Client: How does a binder grip a mostly helical surface where greasy methionine, valine and leucine side chains lie among charged ones? My target is a CoA-binding protein from a Gammaproteobacteria bacterium, possibly just one domain of it, and my binder is a nanobody.

Target: MALSVAIIGASHKAQRYAYKAQVMLMDYKHTVFPVSGNGREILGVEGYNSIKQITHPVDTVTFYLNAGLHENIKQDVLSIKPRRIIFNPGTESTKLEQFYQQHGIETLEACTLVMLRTDQFE

Starting nanobody: DVQLVESGGGLVQPGGSLRLSCAASGDISGIAFMGWYRQAPGKQRELVATIVRGGLTYYADSVKGRFTISRDNAKNTVYLQMNSLRPEDTAVYYCNAFVIDGRGRLGDYWGQGTLVTVSS

Backbone model:
């Protein structure tokens, strides 16, 4: 089924895994909310410069942002109350995972591209 | 592994057209994206166009409206139709396939490159 997915650390650069993830999410017919520093449109989809600007329900947040930068926005992420958060390779943080788990949010250390390709995303 | 073979490069006058082809063979079931990159002398390789497994297409701003990427699934071949060519389109054009295999391994595969020269 289609999920609503926020992409934190979204990129317009085709070589970046965040870009590839957005492409695949859209190909699988998920709704995407790309969040980046400038908030610009990416792949024809309206972008956001803060996760708090997303006024639609978000099921999944997938991170392509290092843990240090993630720490600065963890309360904003919590405030949108996602069901789960995916930490892609290179973004992992036990501290952040424990923070979200204490608030009832599922956390996963996984590659979003692999989850989509292997039918493990939904 | 995936093998990519480009063809169709050559010399063309400004305003002319060329069609590049990229035939994919080998373990092609895991291809998620195919596309074209180009590299001019002294410059970084840049994306030109991408076609996604589901058929969506994306283009660099510098080629929008002039270039069209397409696919023939029966031949496992991706094409780049290049119209209204300009001297700044001169580059080696590389076919790319991004693969996610059934075991979850990620990889980019590249062709050998085909030279496009736009000059009077």
């Amino acid at each position: 089924m289609a999920l609503s997915v926020a992409i934190i650390g979204a990129s317009h650069k085709a070589q970046r895994y965040a870009y590839k993830a957005q492409v695949m999410l859209m190909d699988y017919k998920h709704t995407v909310f790309p969040v980046s520093g400038n908030g610009r449109e990416i792949l024809g989809v309206e972008g956001y410069n803060s996760i708090k600007q997303i006024t639609h329900p978000v099921d999944t947040v997938t991170f392509y942002l290092n843990a240090g930068l993630h720490e600065n926005i963890k309360q904003d992420v919590l405030s949108i109350k996602p069901r789960r958060i995916i930490f892609n390779p290179g973004t992992e943080s036990t501290k952040l995972e424990q923070f979200y788990q204490q608030h009832g949010i599922e956390t996963l250390e996984a590659c979003t591209l692999v989850m989509l390709r292997t039918d493990q995303f939904e | 592994d995936v093998q990519l073979v480009e063809s169709g490069g050559g010399l063309v006058q400004p305003g002319g057209s060329l069609r590049l082809s990229c035939a994919a063979s080998g373990d092609i079931s895991g291809i998620a994206f195919m596309g074209w990159y180009r590299q001019a002398p002294g410059k970084q390789r840049e994306l030109v166009a991408t076609i996604v497994r589901g058929g969506l297409t994306y283009y660099a701003d510098s080629v929008k409206g002039r270039f069209t990427i397409s696919r023939d699934n029966a031949k496992n071949t991706v094409y780049l139709q290049m119209n209204s060519l300009r001297p700044e389109d001169t580059a080696v054009y590389y076919c790319n396939a991004f693969v996610i295999d059934g075991r979850g391994r990620l990889g980019d595969y590249w062709g050998q490159g085909t030279l496009v020269t736009v000059s009077s």

Consultant: It has to cover the nonpolar groups without stranding charges away from water. Every structure and every effect on binding here is computed, not measured. Numbering runs sequentially along each chain, without an antibody scheme, and each step is compared with the working design, the best so far.

Client: What happens to binding if we go with Y58F, in the binder's CDR2? The starting design has no reliable pose, so the tyrosine's contacts are unknown.

Consultant: Predicted binding improves, and this becomes the working design. F58 rests against the target's V23, M26 and L43. That patch is nonpolar, so losing the hydroxyl probably avoids burying a polar group without a partner.

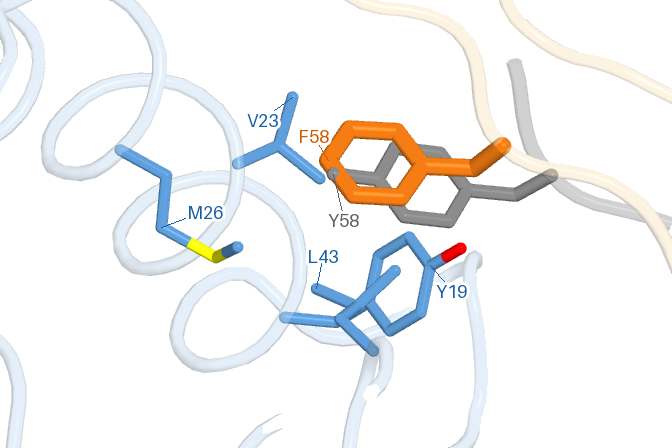
Y58F near the target's Y19, V23, M26 and L43, with the old side chain gray, the new one orange and target residues blue. Throughout, dashed lines are the polar contacts of just the one model drawn; the description keeps to bonds found in a majority of the models.

Client: Would G54N help or hurt? The backbone of this CDR2 glycine hydrogen-bonds to the target's D27.

Consultant: It hurts badly in the prediction, leaving no dependable pose, so G54 stays. The loop may need glycine's small size or flexibility to bring its backbone up to D27.

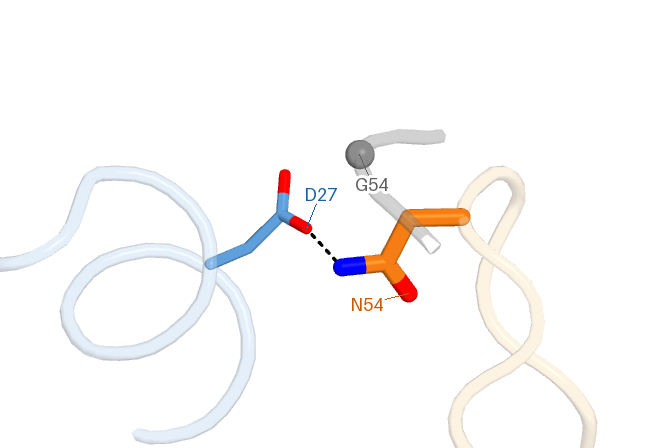
G54N beside the target's D27.

Client: G30, in CDR1, only grazes the target's R117. Is my colleague right that G30W binds more poorly than the working design?

Consultant: Yes, much more poorly by the modelling, and we keep glycine. No convincing pose emerges, perhaps because this edge of the interface has no room for an indole ring.

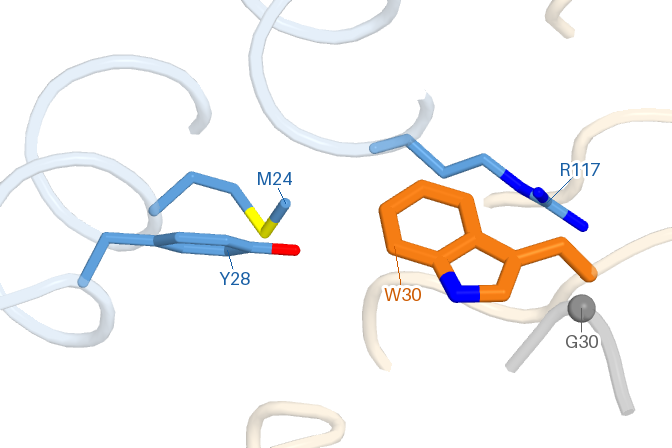
G30W with the target's M24, Y28 and R117.

Client: Briefly: G102A with G104L, and binding? Both are in CDR3, where G102 has no consistent target contact and G104 just brushes the target's V114.

Consultant: The pair greatly improves predicted binding and joins the working design. L104 lies against the target's V114 and T118, while A102 still makes no lasting contact. The binder's Y37 picks up the target's A14, and its V52 and F58 let go of V23. Leucine covering more nonpolar surface is a likely explanation, but neither swap appears alone, and alanine could be steadying the loop.

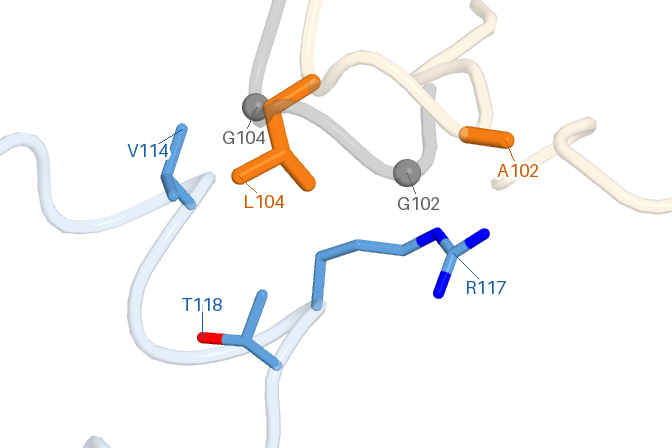
G104L and G102A with the target's V114, R117 and T118.

Client: If R53K and I100V were made, would binding suffer? R53 in CDR2 hardly touches the target's D27. I100 in CDR3 sits against the target's M24, L113 and R117, with a backbone hydrogen bond to R117.

Consultant: Yes, computed binding suffers heavily, so neither is kept. K53 puts its positive charge near the target's R117. V100 retains the packing partners and adds V114, but the hydrogen bond goes. The binder's L104 also loses T118 and its L106 loses Y17, though F58 regains V23. Repulsion, a loosened CDR3 or both could be responsible.

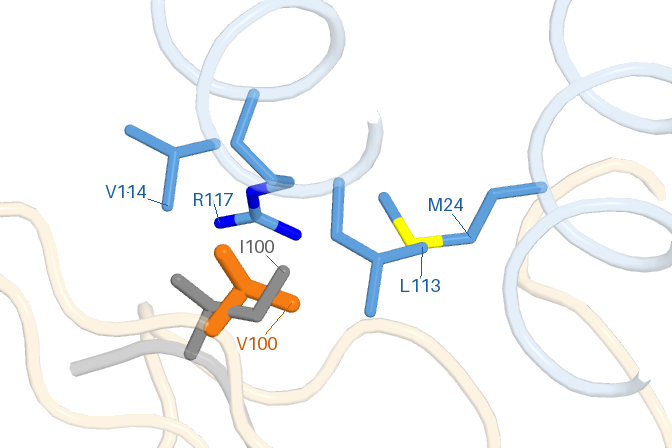
I100V with the target's M24, L113, V114 and R117.

Client: I'm curious whether F58S with L104I holds the target more firmly. F58 now touches the target's M26 and L43, and L104 its V114 and T118.

Consultant: No, far less firmly in the prediction, with no trustworthy pose, and both are dropped. Serine would leave a greasy patch uncovered, and isoleucine branches closer to the backbone than leucine, but I can't separate their effects.

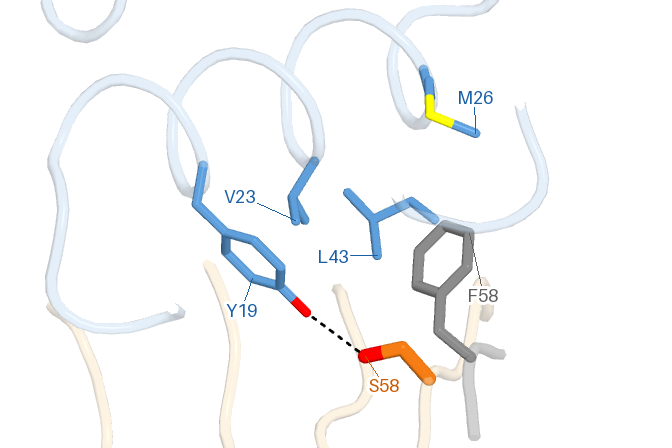
F58S with the target's Y19, V23, M26 and L43.

Client: What happens with F98Y plus I100D, both in CDR3? F98 nestles against the target's Y17, K20 and L113, and I100 against its M24, L113 and R117.

Consultant: Predicted binding gets much weaker and the pose becomes uncertain, so we keep neither. Aspartate might seem a partner for R117, but it would also put a charge beside methionine and leucine. Tyrosine's hydroxyl could carry a cost of its own.

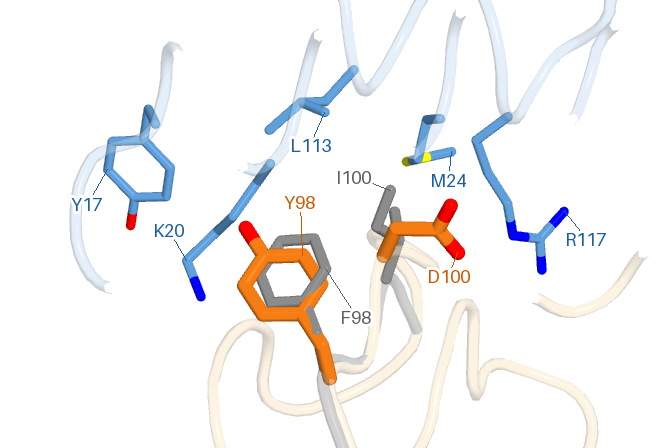
F98Y and I100D overlaid on the working design's pose, with the target's Y17, K20, M24, L113 and R117.

Client: Would G30S with F58I help or hurt? G30 skims the target's R117, and F58 covers its M26 and L43.

Consultant: Neither, really: computed binding is about level, and the working design stands. S30 still only skims R117, while I58 keeps L43 and trades M26 for V23. The binder's V52 regains V23 and its G55 and L56 make backbone hydrogen bonds to D27, but its A32 loses M24. Position 58 seems to accept a nonaromatic hydrophobe, at least in this pairing.

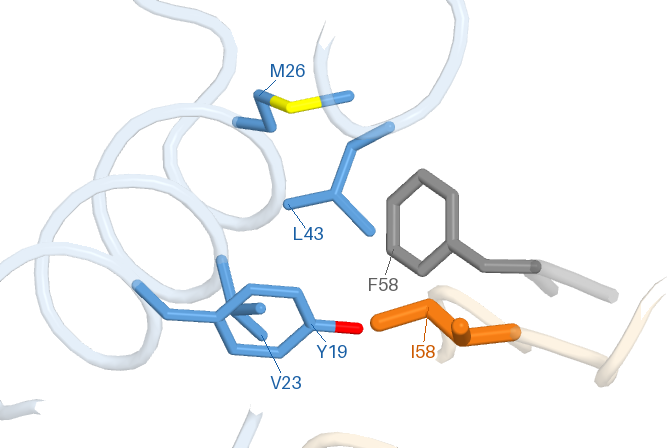
F58I with the target's Y19, V23, M26 and L43.

Client: F33, in CDR1, lies across the target's K20, V23 and M24. My colleague thinks F33V binds more poorly. Is that true?

Consultant: The prediction agrees, by a wide margin, so F33 stays. The variant finds no reliable pose. Valine is nonpolar but probably too short to span those residues.

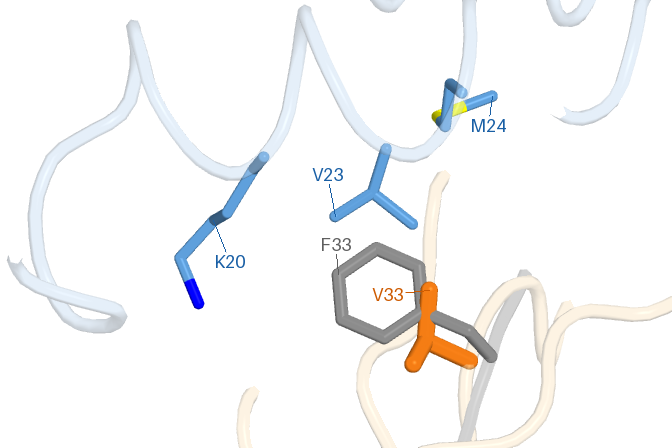
F33V overlaid on the working design's pose, with the target's K20, V23 and M24.

Client: Briefly, then: F33M, at that same spot on K20, V23 and M24?

Consultant: It sharply impairs predicted binding and is set aside. Methionine reaches the same target residues, and the binder's V52 and F58 even regain V23, so the contacts don't explain the loss. A flat, rigid ring may fit better than a flexible chain.

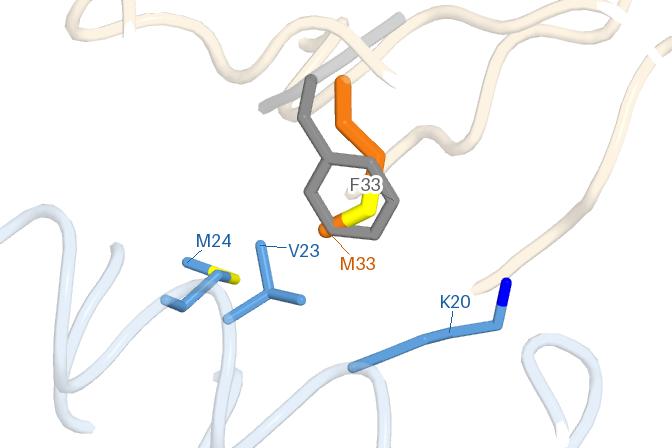
F33M with the target's K20, V23 and M24.

Client: If F98M replaced the ring that meets the target's Y17, K20 and L113, would binding suffer?

Consultant: Yes, severely in the model, with no credible pose, so F98 remains. A phenyl ring probably offers the target's tyrosine and the carbon chain of its lysine a broad face that methionine lacks.

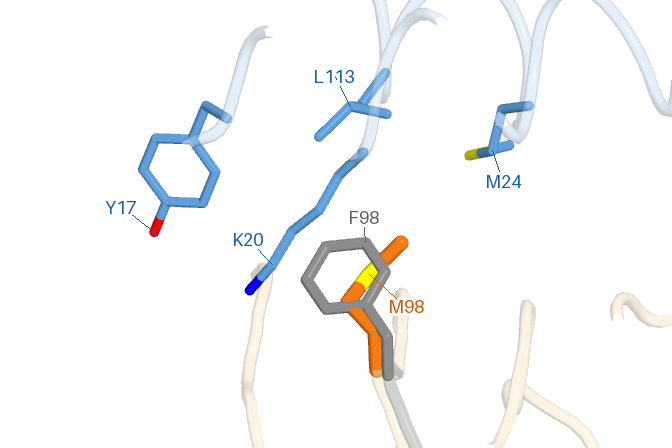
F98M with the target's Y17, K20, M24 and L113.

Client: I wonder whether F33E with F58Y binds more firmly. F33 contacts the target's K20, V23 and M24, and F58 its M26 and L43.

Consultant: No, the expected hold is far weaker, the pose is unresolved, and both are discarded. Glutamate could in principle pair with K20, but it removes the ring and brings charge up to V23 and M24. F58Y also undoes the first gain, so either may contribute.

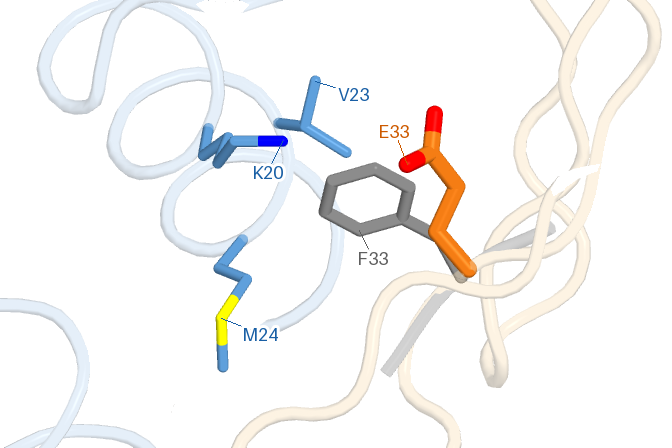
F33E overlaid on the working design's pose, with the target's K20, V23 and M24.

Client: What happens if we go with V52T? This CDR2 valine leans on the target's D27.

Consultant: Predicted binding improves greatly, and T52 enters the working design. It still leans on D27 and now hydrogen-bonds to it too. Threonine has nearly valine's shape, so it likely keeps the fit while giving the carboxylate a donor in place of a methyl group.

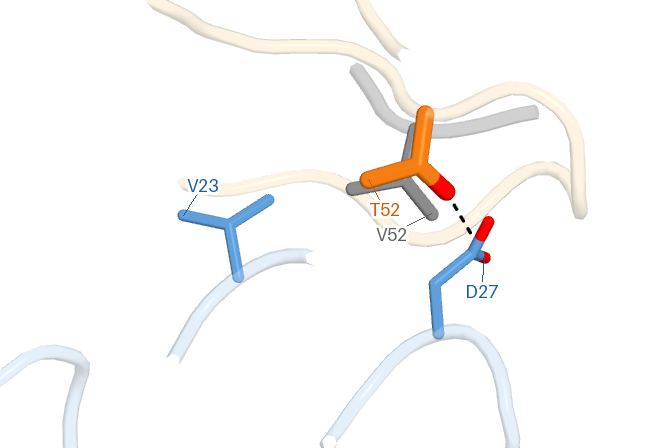
V52T with the target's V23 and D27.

Client: Would T52H with F58W help or hurt? T52 has that bond to the target's D27, and F58 sits on its M26 and L43.

Consultant: They hurt a great deal in the prediction, and neither is kept. The pose shifts. H52 touches the target's V23 and D27 without the hydrogen bond, while W58 moves to its A14 and Y19 and hydrogen-bonds to the backbone of its H12. The binder's L56 gains V23, but A32 and F33 lose M24, and G54 loses its bond to D27. The added bulk may push the binder off its seat.

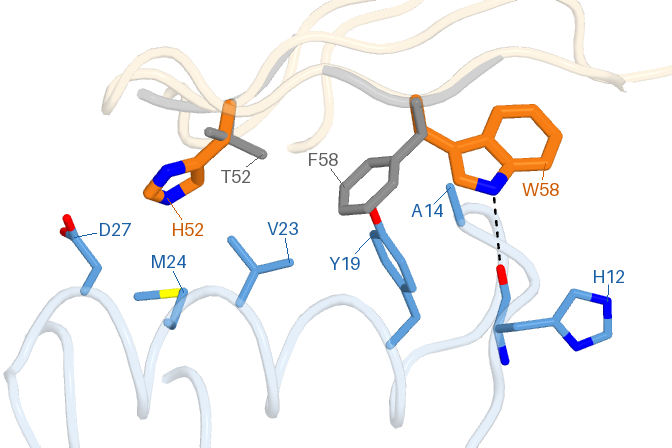
F58W and T52H with the two binders superimposed, showing the target's H12, A14, Y19, V23, M24 and D27.

Client: S29, in CDR1, has no regular contact with the target. Is my colleague right that S29N binds more poorly?

Consultant: No, predicted binding is comparable, and we stay with serine. N29 only just reaches the target's R117, probably too lightly to matter.

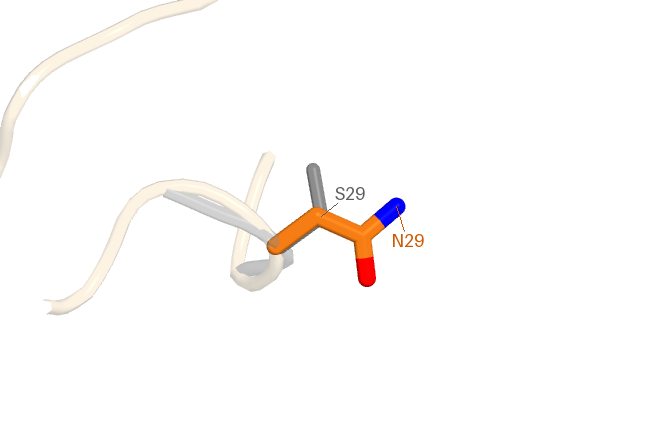
S29N, with no target residue near enough to be drawn.

Client: Briefly: S29D, in place of that same unengaged serine?

Consultant: No real effect on computed binding, so S29 stays again. The aspartate finds no stable contact either, suggesting that this position mostly faces water.

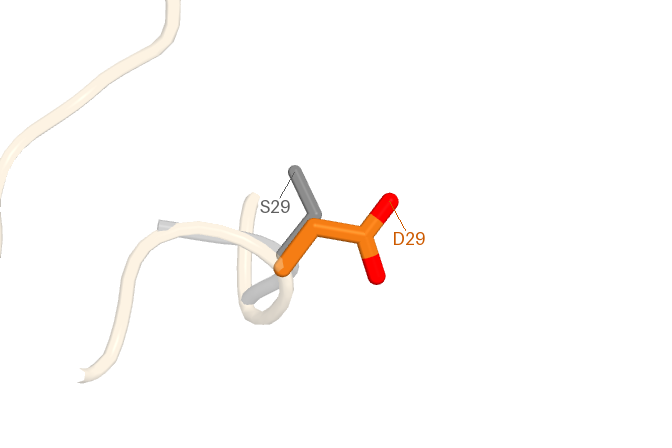
S29D, with no target residue close enough to show.

Client: If T52D replaced the threonine bonded to the target's D27, would binding suffer?

Consultant: Yes, greatly in the prediction, and no clear pose remains, so T52 stays. The swap would remove the donor and set two carboxylates side by side, where they likely repel.

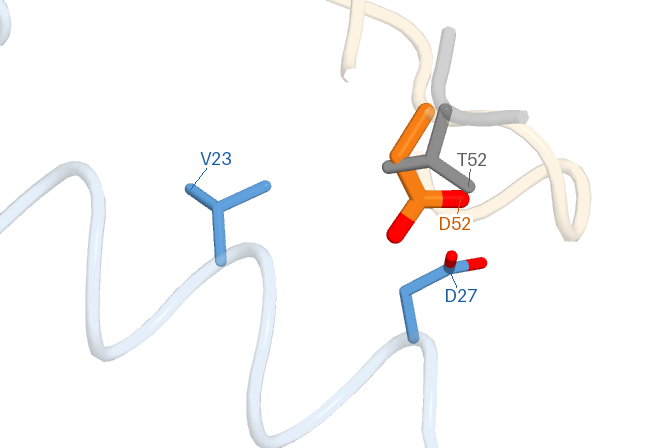
T52D with the target's V23 and D27.

Client: I'm curious whether I100W gives a firmer hold. I100 currently fits against the target's M24, L113 and R117.

Consultant: No, the modelled hold is much weaker, and we keep isoleucine. W100 retains those partners and adds the target's Y28, but the binder's L104 loses V114. The large ring may disturb the rest of CDR3, so touching more residues need not mean fitting better.

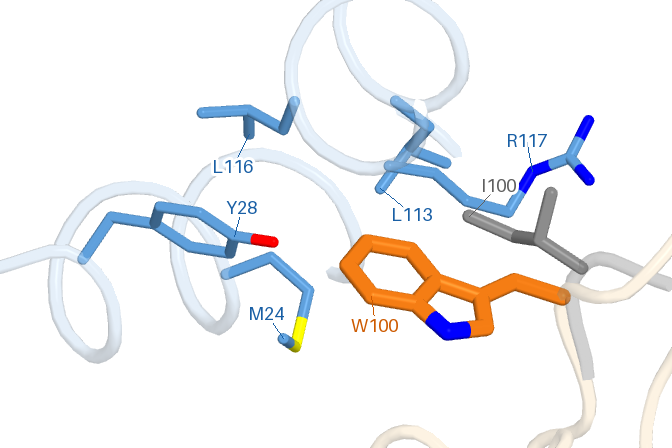
I100W with the target's M24, Y28, L113, L116 and R117.

Client: Which design is best overall?

Consultant: The one carrying V52T, Y58F, G102A and G104L. Its predicted binding is far better than the start's, and its interface is modelled with confidence.

Final nanobody: DVQLVESGGGLVQPGGSLRLSCAASGDISGIAFMGWYRQAPGKQRELVATITRGGLTFYADSVKGRFTISRDNAKNTVYLQMNSLRPEDTAVYYCNAFVIDARLRLGDYWGQGTLVTVSS

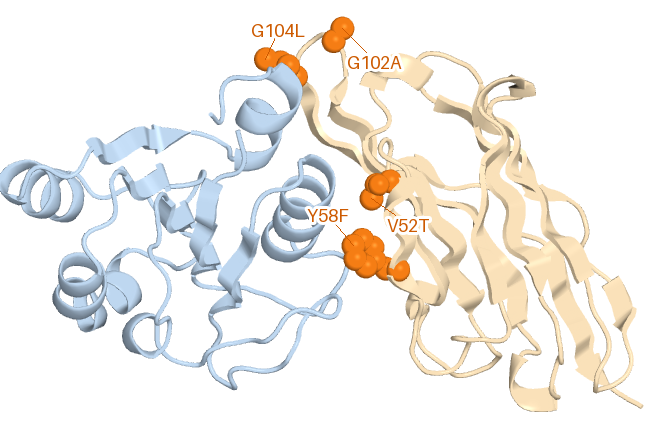
The whole final complex, with the target pale blue, the binder pale orange and side chains that differ from the start as orange spheres.

Client: So what does this target want from a binder?

Consultant: The predictions favor closely fitted nonpolar side chains. That means phenylalanine at binder position 33, over the target's K20, V23 and M24, and at 98, against its Y17, K20 and L113. They favor isoleucine at 100, on M24, L113 and R117, and leucine at 104, on V114 and T118, though that gain came together with A102. Position 58 suits a hydrophobe without a hydroxyl, facing M26 and L43.

The target's D27 is best served by a small neutral donor, T52, and the backbone of G54. In the final model, the binder's D108 also forms a salt bridge with K20, while its A32, L47, L56 and L106 add packing, though no step varies these.

The predictions argue against giving up the rings at 33 and 98, placing an acid beside D27, replacing G54, or putting tryptophan at 30 or 100. Charges on the greasy patches also look unfavorable, though they appear only in paired swaps. Position 29 tolerates small polar changes but gains nothing from them.